Interviewer: The target is an RCK N-terminal domain-containing protein from Chloroflexota: MRIWLIGADQAGTAALQQLRKNPDIEVVVSDAIEKPRAVEKRVIARVDYVESVTPANINQLARRVRPDIILIDRGALQRAFSRLSEGFAFAESIQNEIAAASDIPCITL

The starting nanobody, numbered sequentially along its chain, is: QVQLVESGGGLVQAGGSLRLSCAASGSISSKNIMGWYRQAPGKQRELVAAINGVGNKLYADSVKGRFTLSRDNAKNTVYLQMNSLKPEDTAVYYCNVEADREYWGQGTQVTVSS

Designer: All structures and effects on binding here are computed, not measured.

Interviewer: How would p.Glu98Arg change the binder's engagement with the target?

Designer: It weakens predicted engagement. Glu98, in the binder's CDR3 loop, only grazes target Thr54. With a longer, positive arginine there, the mutant cannot be placed reliably, so the cause is unclear.

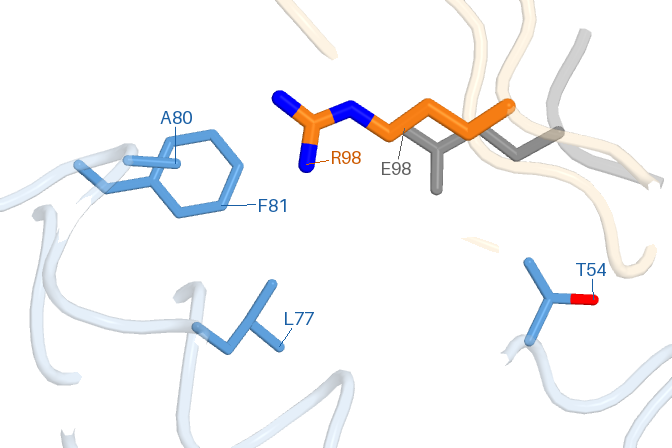
p.Glu98Arg near target Thr54, Leu77, Ala80 and Phe81, with the old side chain gray, the new one orange and target residues blue. Here and below, any dashes link polar atoms that lie close in one sampled model; some don't hold up in repeat predictions, and the text doesn't count them.

Interviewer: Tighter or looser binding after p.Ile33Trp?

Designer: Much looser, by prediction. Ile33 in CDR1 rests against target Ile94, a good hydrophobic match. The mutant finds no dependable binding position, perhaps because tryptophan is too bulky.

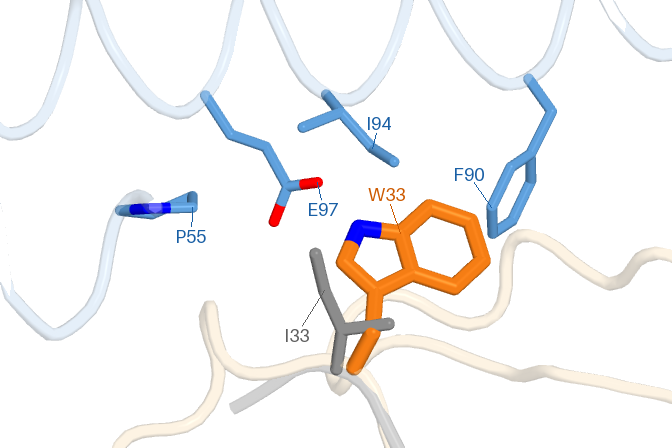
p.Ile33Trp laid onto the earlier design's pose, with target Pro55, Phe90, Ile94 and Glu97.

Interviewer: Would p.Leu58Ala be a step backward?

Designer: No, a predicted step forward, making this the best design so far. Leu58 in CDR2 contacts target Phe81, Leu84, Glu86, Gly87 and Phe90; alanine keeps only Leu84 and Phe90. However, the binder's Tyr59 backbone and Lys64 gain hydrogen bonds to target Ser85. The smaller side chain may let that target loop settle closer.

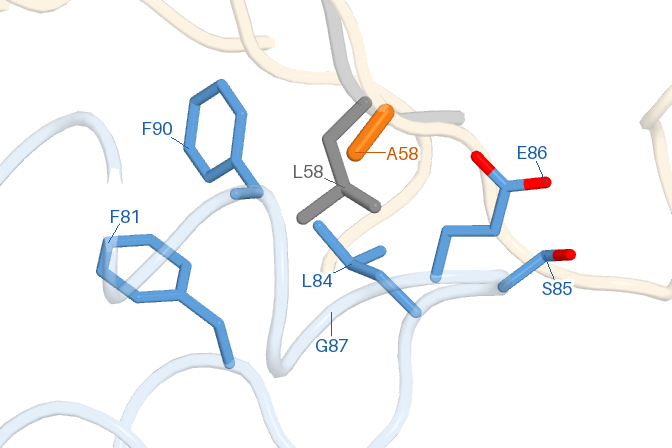
p.Leu58Ala with target Phe81, Leu84, Ser85 and Phe90.

Interviewer: Is p.Asn52Tyr expected to increase affinity?

Designer: Yes, an increase is expected, and the mutation is kept. Asn52 in CDR2 contacts target Phe90 and hydrogen-bonds to Ser93 and Glu97. Tyrosine gives up the Ser93 bond but also reaches target Pro55 and Ile94. Binder Ile33 and Ala50 gain packing, while Gly53 and Val54 each lose a contact with target Glu97. The ring probably covers the hydrophobic surface better while still offering a hydrogen bond.

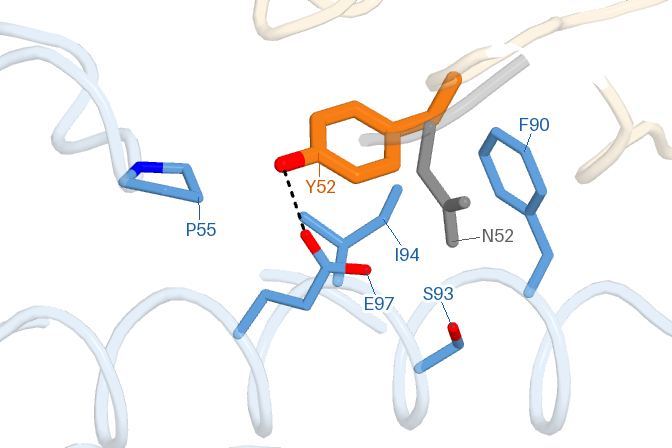
p.Asn52Tyr with target Pro55, Phe90, Ser93, Ile94 and Glu97.

Interviewer: Is p.Arg101Lys enhancing, neutral or detrimental?

Designer: Neutral in the prediction, so Arg101 stays. Neither positive side chain makes lasting contact with the target from this CDR3 position.

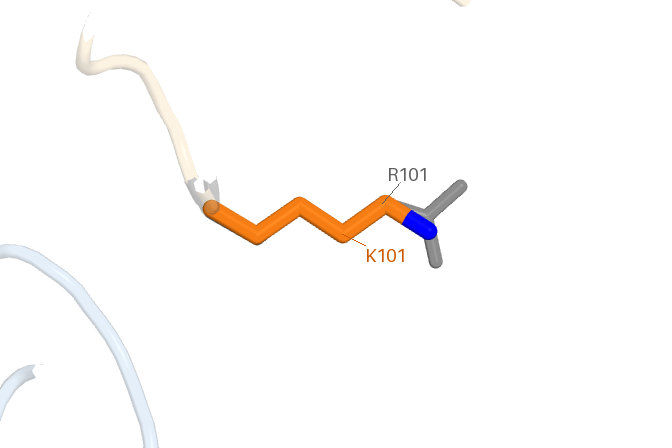
p.Arg101Lys, with no target residue close enough to draw.

Interviewer: Which direction does affinity move with p.Glu98Ile?

Designer: Upward, as computed, and it is carried forward. By now Glu98 touches and hydrogen-bonds to target Ser52, whereas isoleucine just brushes target Ser52, Thr54 and Phe81. Those contacts don't explain the gain, though removing a charge near a hydrophobic surface might help.

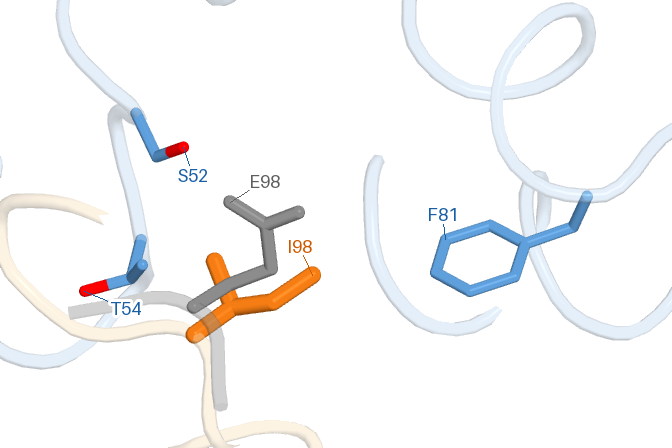
p.Glu98Ile with target Ser52, Thr54 and Phe81.

Interviewer: How would p.Asn56Gly change engagement?

Designer: It weakens modelled engagement. Asn56 in CDR2 lies against target Phe90 and hydrogen-bonds to Ser93. Glycine, lacking a side chain, loses that bond and most of the packing, which likely explains the drop. In CDR3, Ala99 gains a backbone bond to target Asn57, but Asp100 loses one to target Ser52.

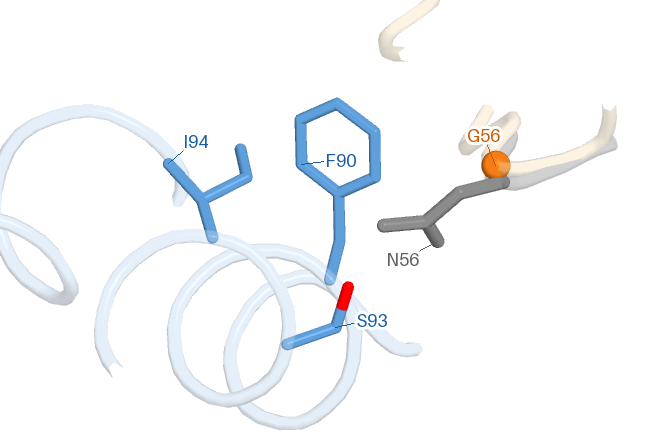
p.Asn56Gly with target Phe90, Ser93 and Ile94.

Interviewer: Tighter or looser after p.Ile33Phe?

Designer: Far looser, the prediction says. Ile33 now meets target Phe81, Phe90 and Ile94, and phenylalanine misses Ile94. Binder Ile98 gains some packing, but Ala50 loses target Phe81, Lys64 its salt bridge to target Glu86, and Asp100 its backbone bond. The rigid ring may shift the whole interface.

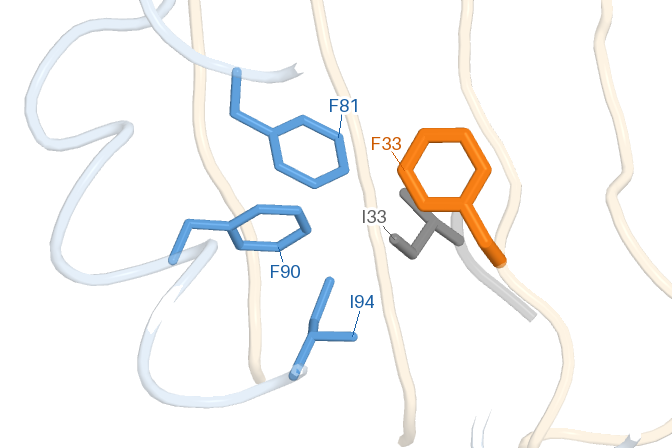
p.Ile33Phe with target Phe81, Phe90 and Ile94.

Interviewer: Would p.Ile33Tyr be a step backward?

Designer: Yes, predicted binding worsens. Tyrosine also keeps both target phenylalanines and misses Ile94. Binder Ile98 again gains packing while Ala50 and Asp100 lose the same contacts, suggesting that aromatic rings fit this spot poorly.

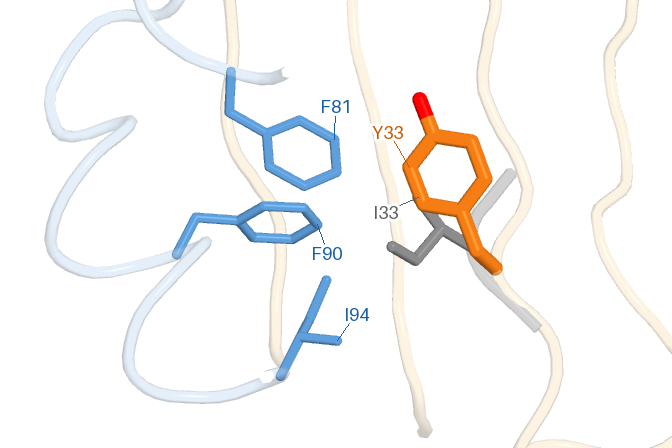
p.Ile33Tyr with target Phe81, Phe90 and Ile94.

Interviewer: Is p.Tyr59Trp expected to increase affinity?

Designer: No, a decrease is expected. This CDR2 position bonds backbone to backbone with target Ser85 whichever ring it carries, so the contacts leave the loss unexplained.

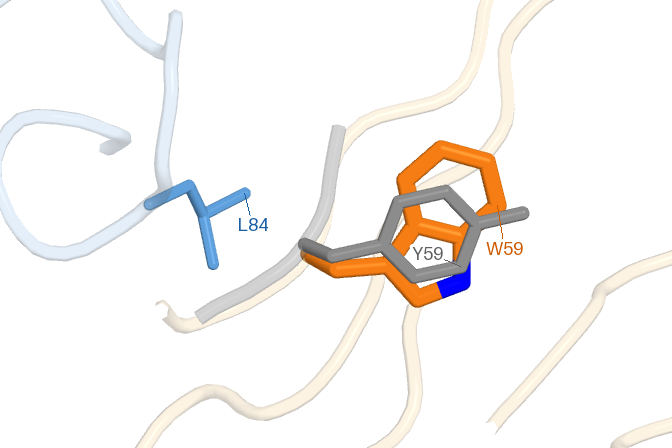
p.Tyr59Trp with target Leu84.

Interviewer: How would you classify p.Arg101Lys together with p.Glu102Gln?

Designer: Enhancing, by prediction, so both join the best design so far. Neither original CDR3 residue holds a contact with the target. Lys101 now skims target Ser52, and Gln102 stays clear, which hardly accounts for the gain. The lysine alone is neutral in an earlier design, but the glutamine never appears alone, so credit goes to the pair.

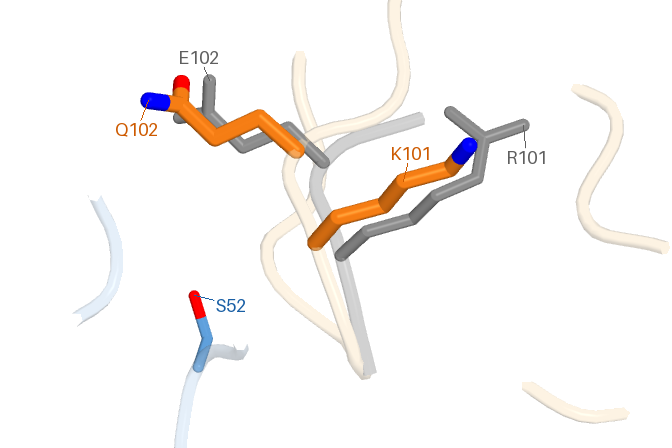
p.Arg101Lys and p.Glu102Gln with target Ser52.

Interviewer: Which way does affinity move with p.Ile51Ala?

Designer: Sharply downward, as modelled. Either residue at this CDR2 position only grazes target Phe90, yet binder Asp100 loses its backbone bond to target Ser52. Isoleucine may support the nanobody's own fold in a way alanine cannot.

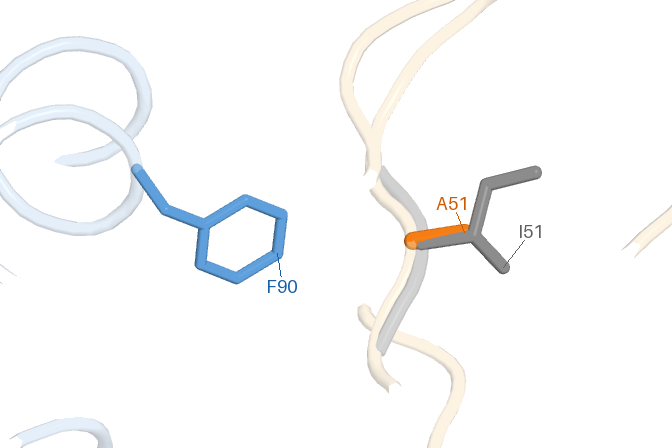
p.Ile51Ala with target Phe90.

Interviewer: What would p.Ile98Leu do to engagement?

Designer: It is predicted to weaken it. Leucine presses against target Ser52 but gives up isoleucine's light touches on Thr54 and Phe81. The two are equally large and both nonpolar, so shape probably matters here as well as charge.

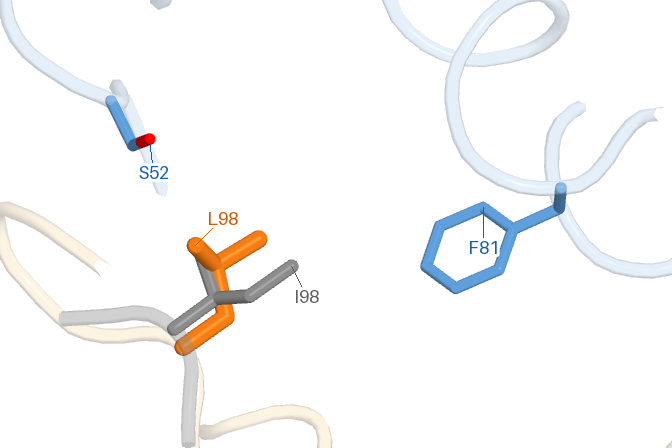
p.Ile98Leu with target Ser52 and Phe81.

Interviewer: Tighter or looser after p.Ile33Phe, now that the binder has Lys101 and Gln102?

Designer: Again, computed binding is far looser. Phenylalanine keeps target Phe81 and Phe90 but loses Ile94, and binder Ala50 and Asp100 suffer as before. New packing from Lys64 onto target Ser85 and from Ile98 onto target Thr54 apparently cannot compensate.

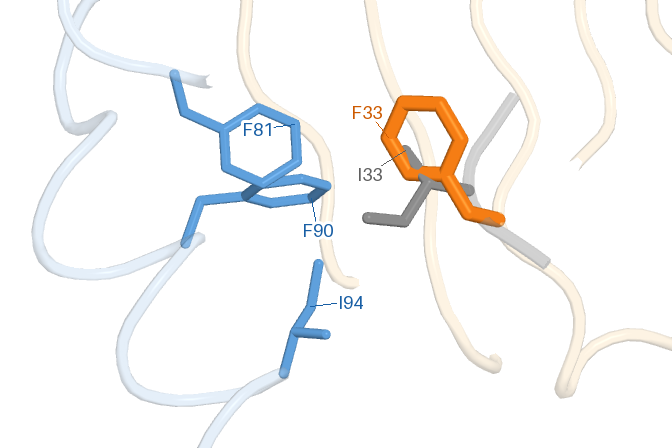
p.Ile33Phe with target Phe81, Phe90 and Ile94.

Interviewer: Would p.Ile51Arg set the binder back?

Designer: Yes, predicted binding worsens greatly. Arginine, like isoleucine, just brushes target Phe90, but binder Ile33 loses its hold on that ring and Asp100 loses its backbone bond. That both a small and a long, charged replacement fare badly fits a structural role for Ile51.

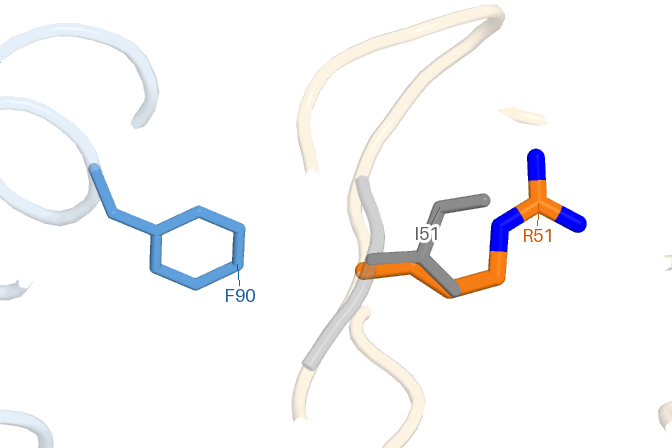
p.Ile51Arg with target Phe90.

Interviewer: Is p.Lys57Asn expected to increase affinity?

Designer: No real change is expected, and Lys57 stays. Both residues make only glancing contact with target Phe90, so this CDR2 charge seems to matter little.

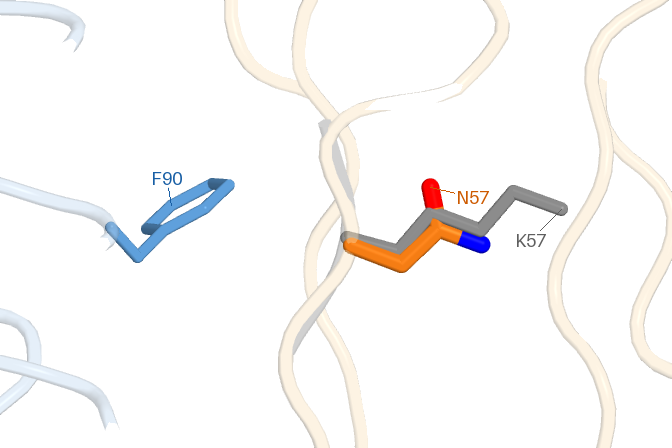
p.Lys57Asn with target Phe90.

Interviewer: Enhancing, neutral or detrimental for p.Tyr52Trp?

Designer: Strongly detrimental, as predicted. Tryptophan still lies against target Phe90, Ile94 and Glu97 and adds Ser93, but loses Pro55 and the hydrogen bond to Glu97. Binder Asn56 and Asp100 lose their hydrogen bonds too, and Ala50 loses target Phe81. Tyrosine's narrower ring and hydroxyl probably suit the site better.

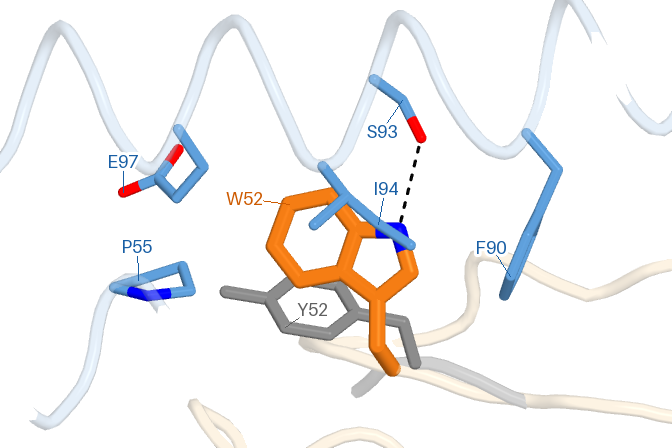
p.Tyr52Trp with target Pro55, Phe90, Ser93, Ile94 and Glu97.

Interviewer: Which design is best overall?

Designer: The one carrying p.Asn52Tyr, p.Leu58Ala, p.Glu98Ile, p.Arg101Lys and p.Glu102Gln. Its interface is confidently modelled, and it is predicted to bind far better than the start: QVQLVESGGGLVQAGGSLRLSCAASGSISSKNIMGWYRQAPGKQRELVAAIYGVGNKAYADSVKGRFTLSRDNAKNTVYLQMNSLKPEDTAVYYCNVIADKQYWGQGTQVTVSS

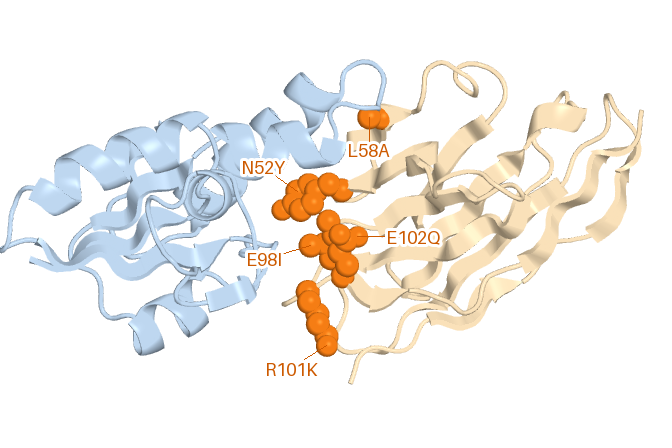
The whole final complex, with the target pale blue, the binder pale orange and side chains that differ from the start as orange spheres.

Interviewer: What does this target want from a binder?

Designer: The predictions favor closely fitted cover for the target's hydrophobic Phe81, Leu84, Phe90 and Ile94. On the binder, that means branched, aliphatic Ile33, aromatic Tyr52 and small Ala58, alongside Leu47 and Ala50.

Polar contacts surround that patch. Binder Lys31 forms a salt bridge with target Glu97, which also takes a hydrogen bond from Tyr52. Binder Asn56 bonds to target Ser93, binder Tyr59, Asp61 and Lys64 to target Ser85, and the binder's Asp100 backbone to target Ser52.

The predictions also favor isoleucine at binder positions 51 and 98, and Lys101 paired with Gln102, despite little direct contact. They argue against aromatics at 33, tryptophan at 52 or 59, glycine at 56, alanine or arginine at 51, and arginine or leucine at 98.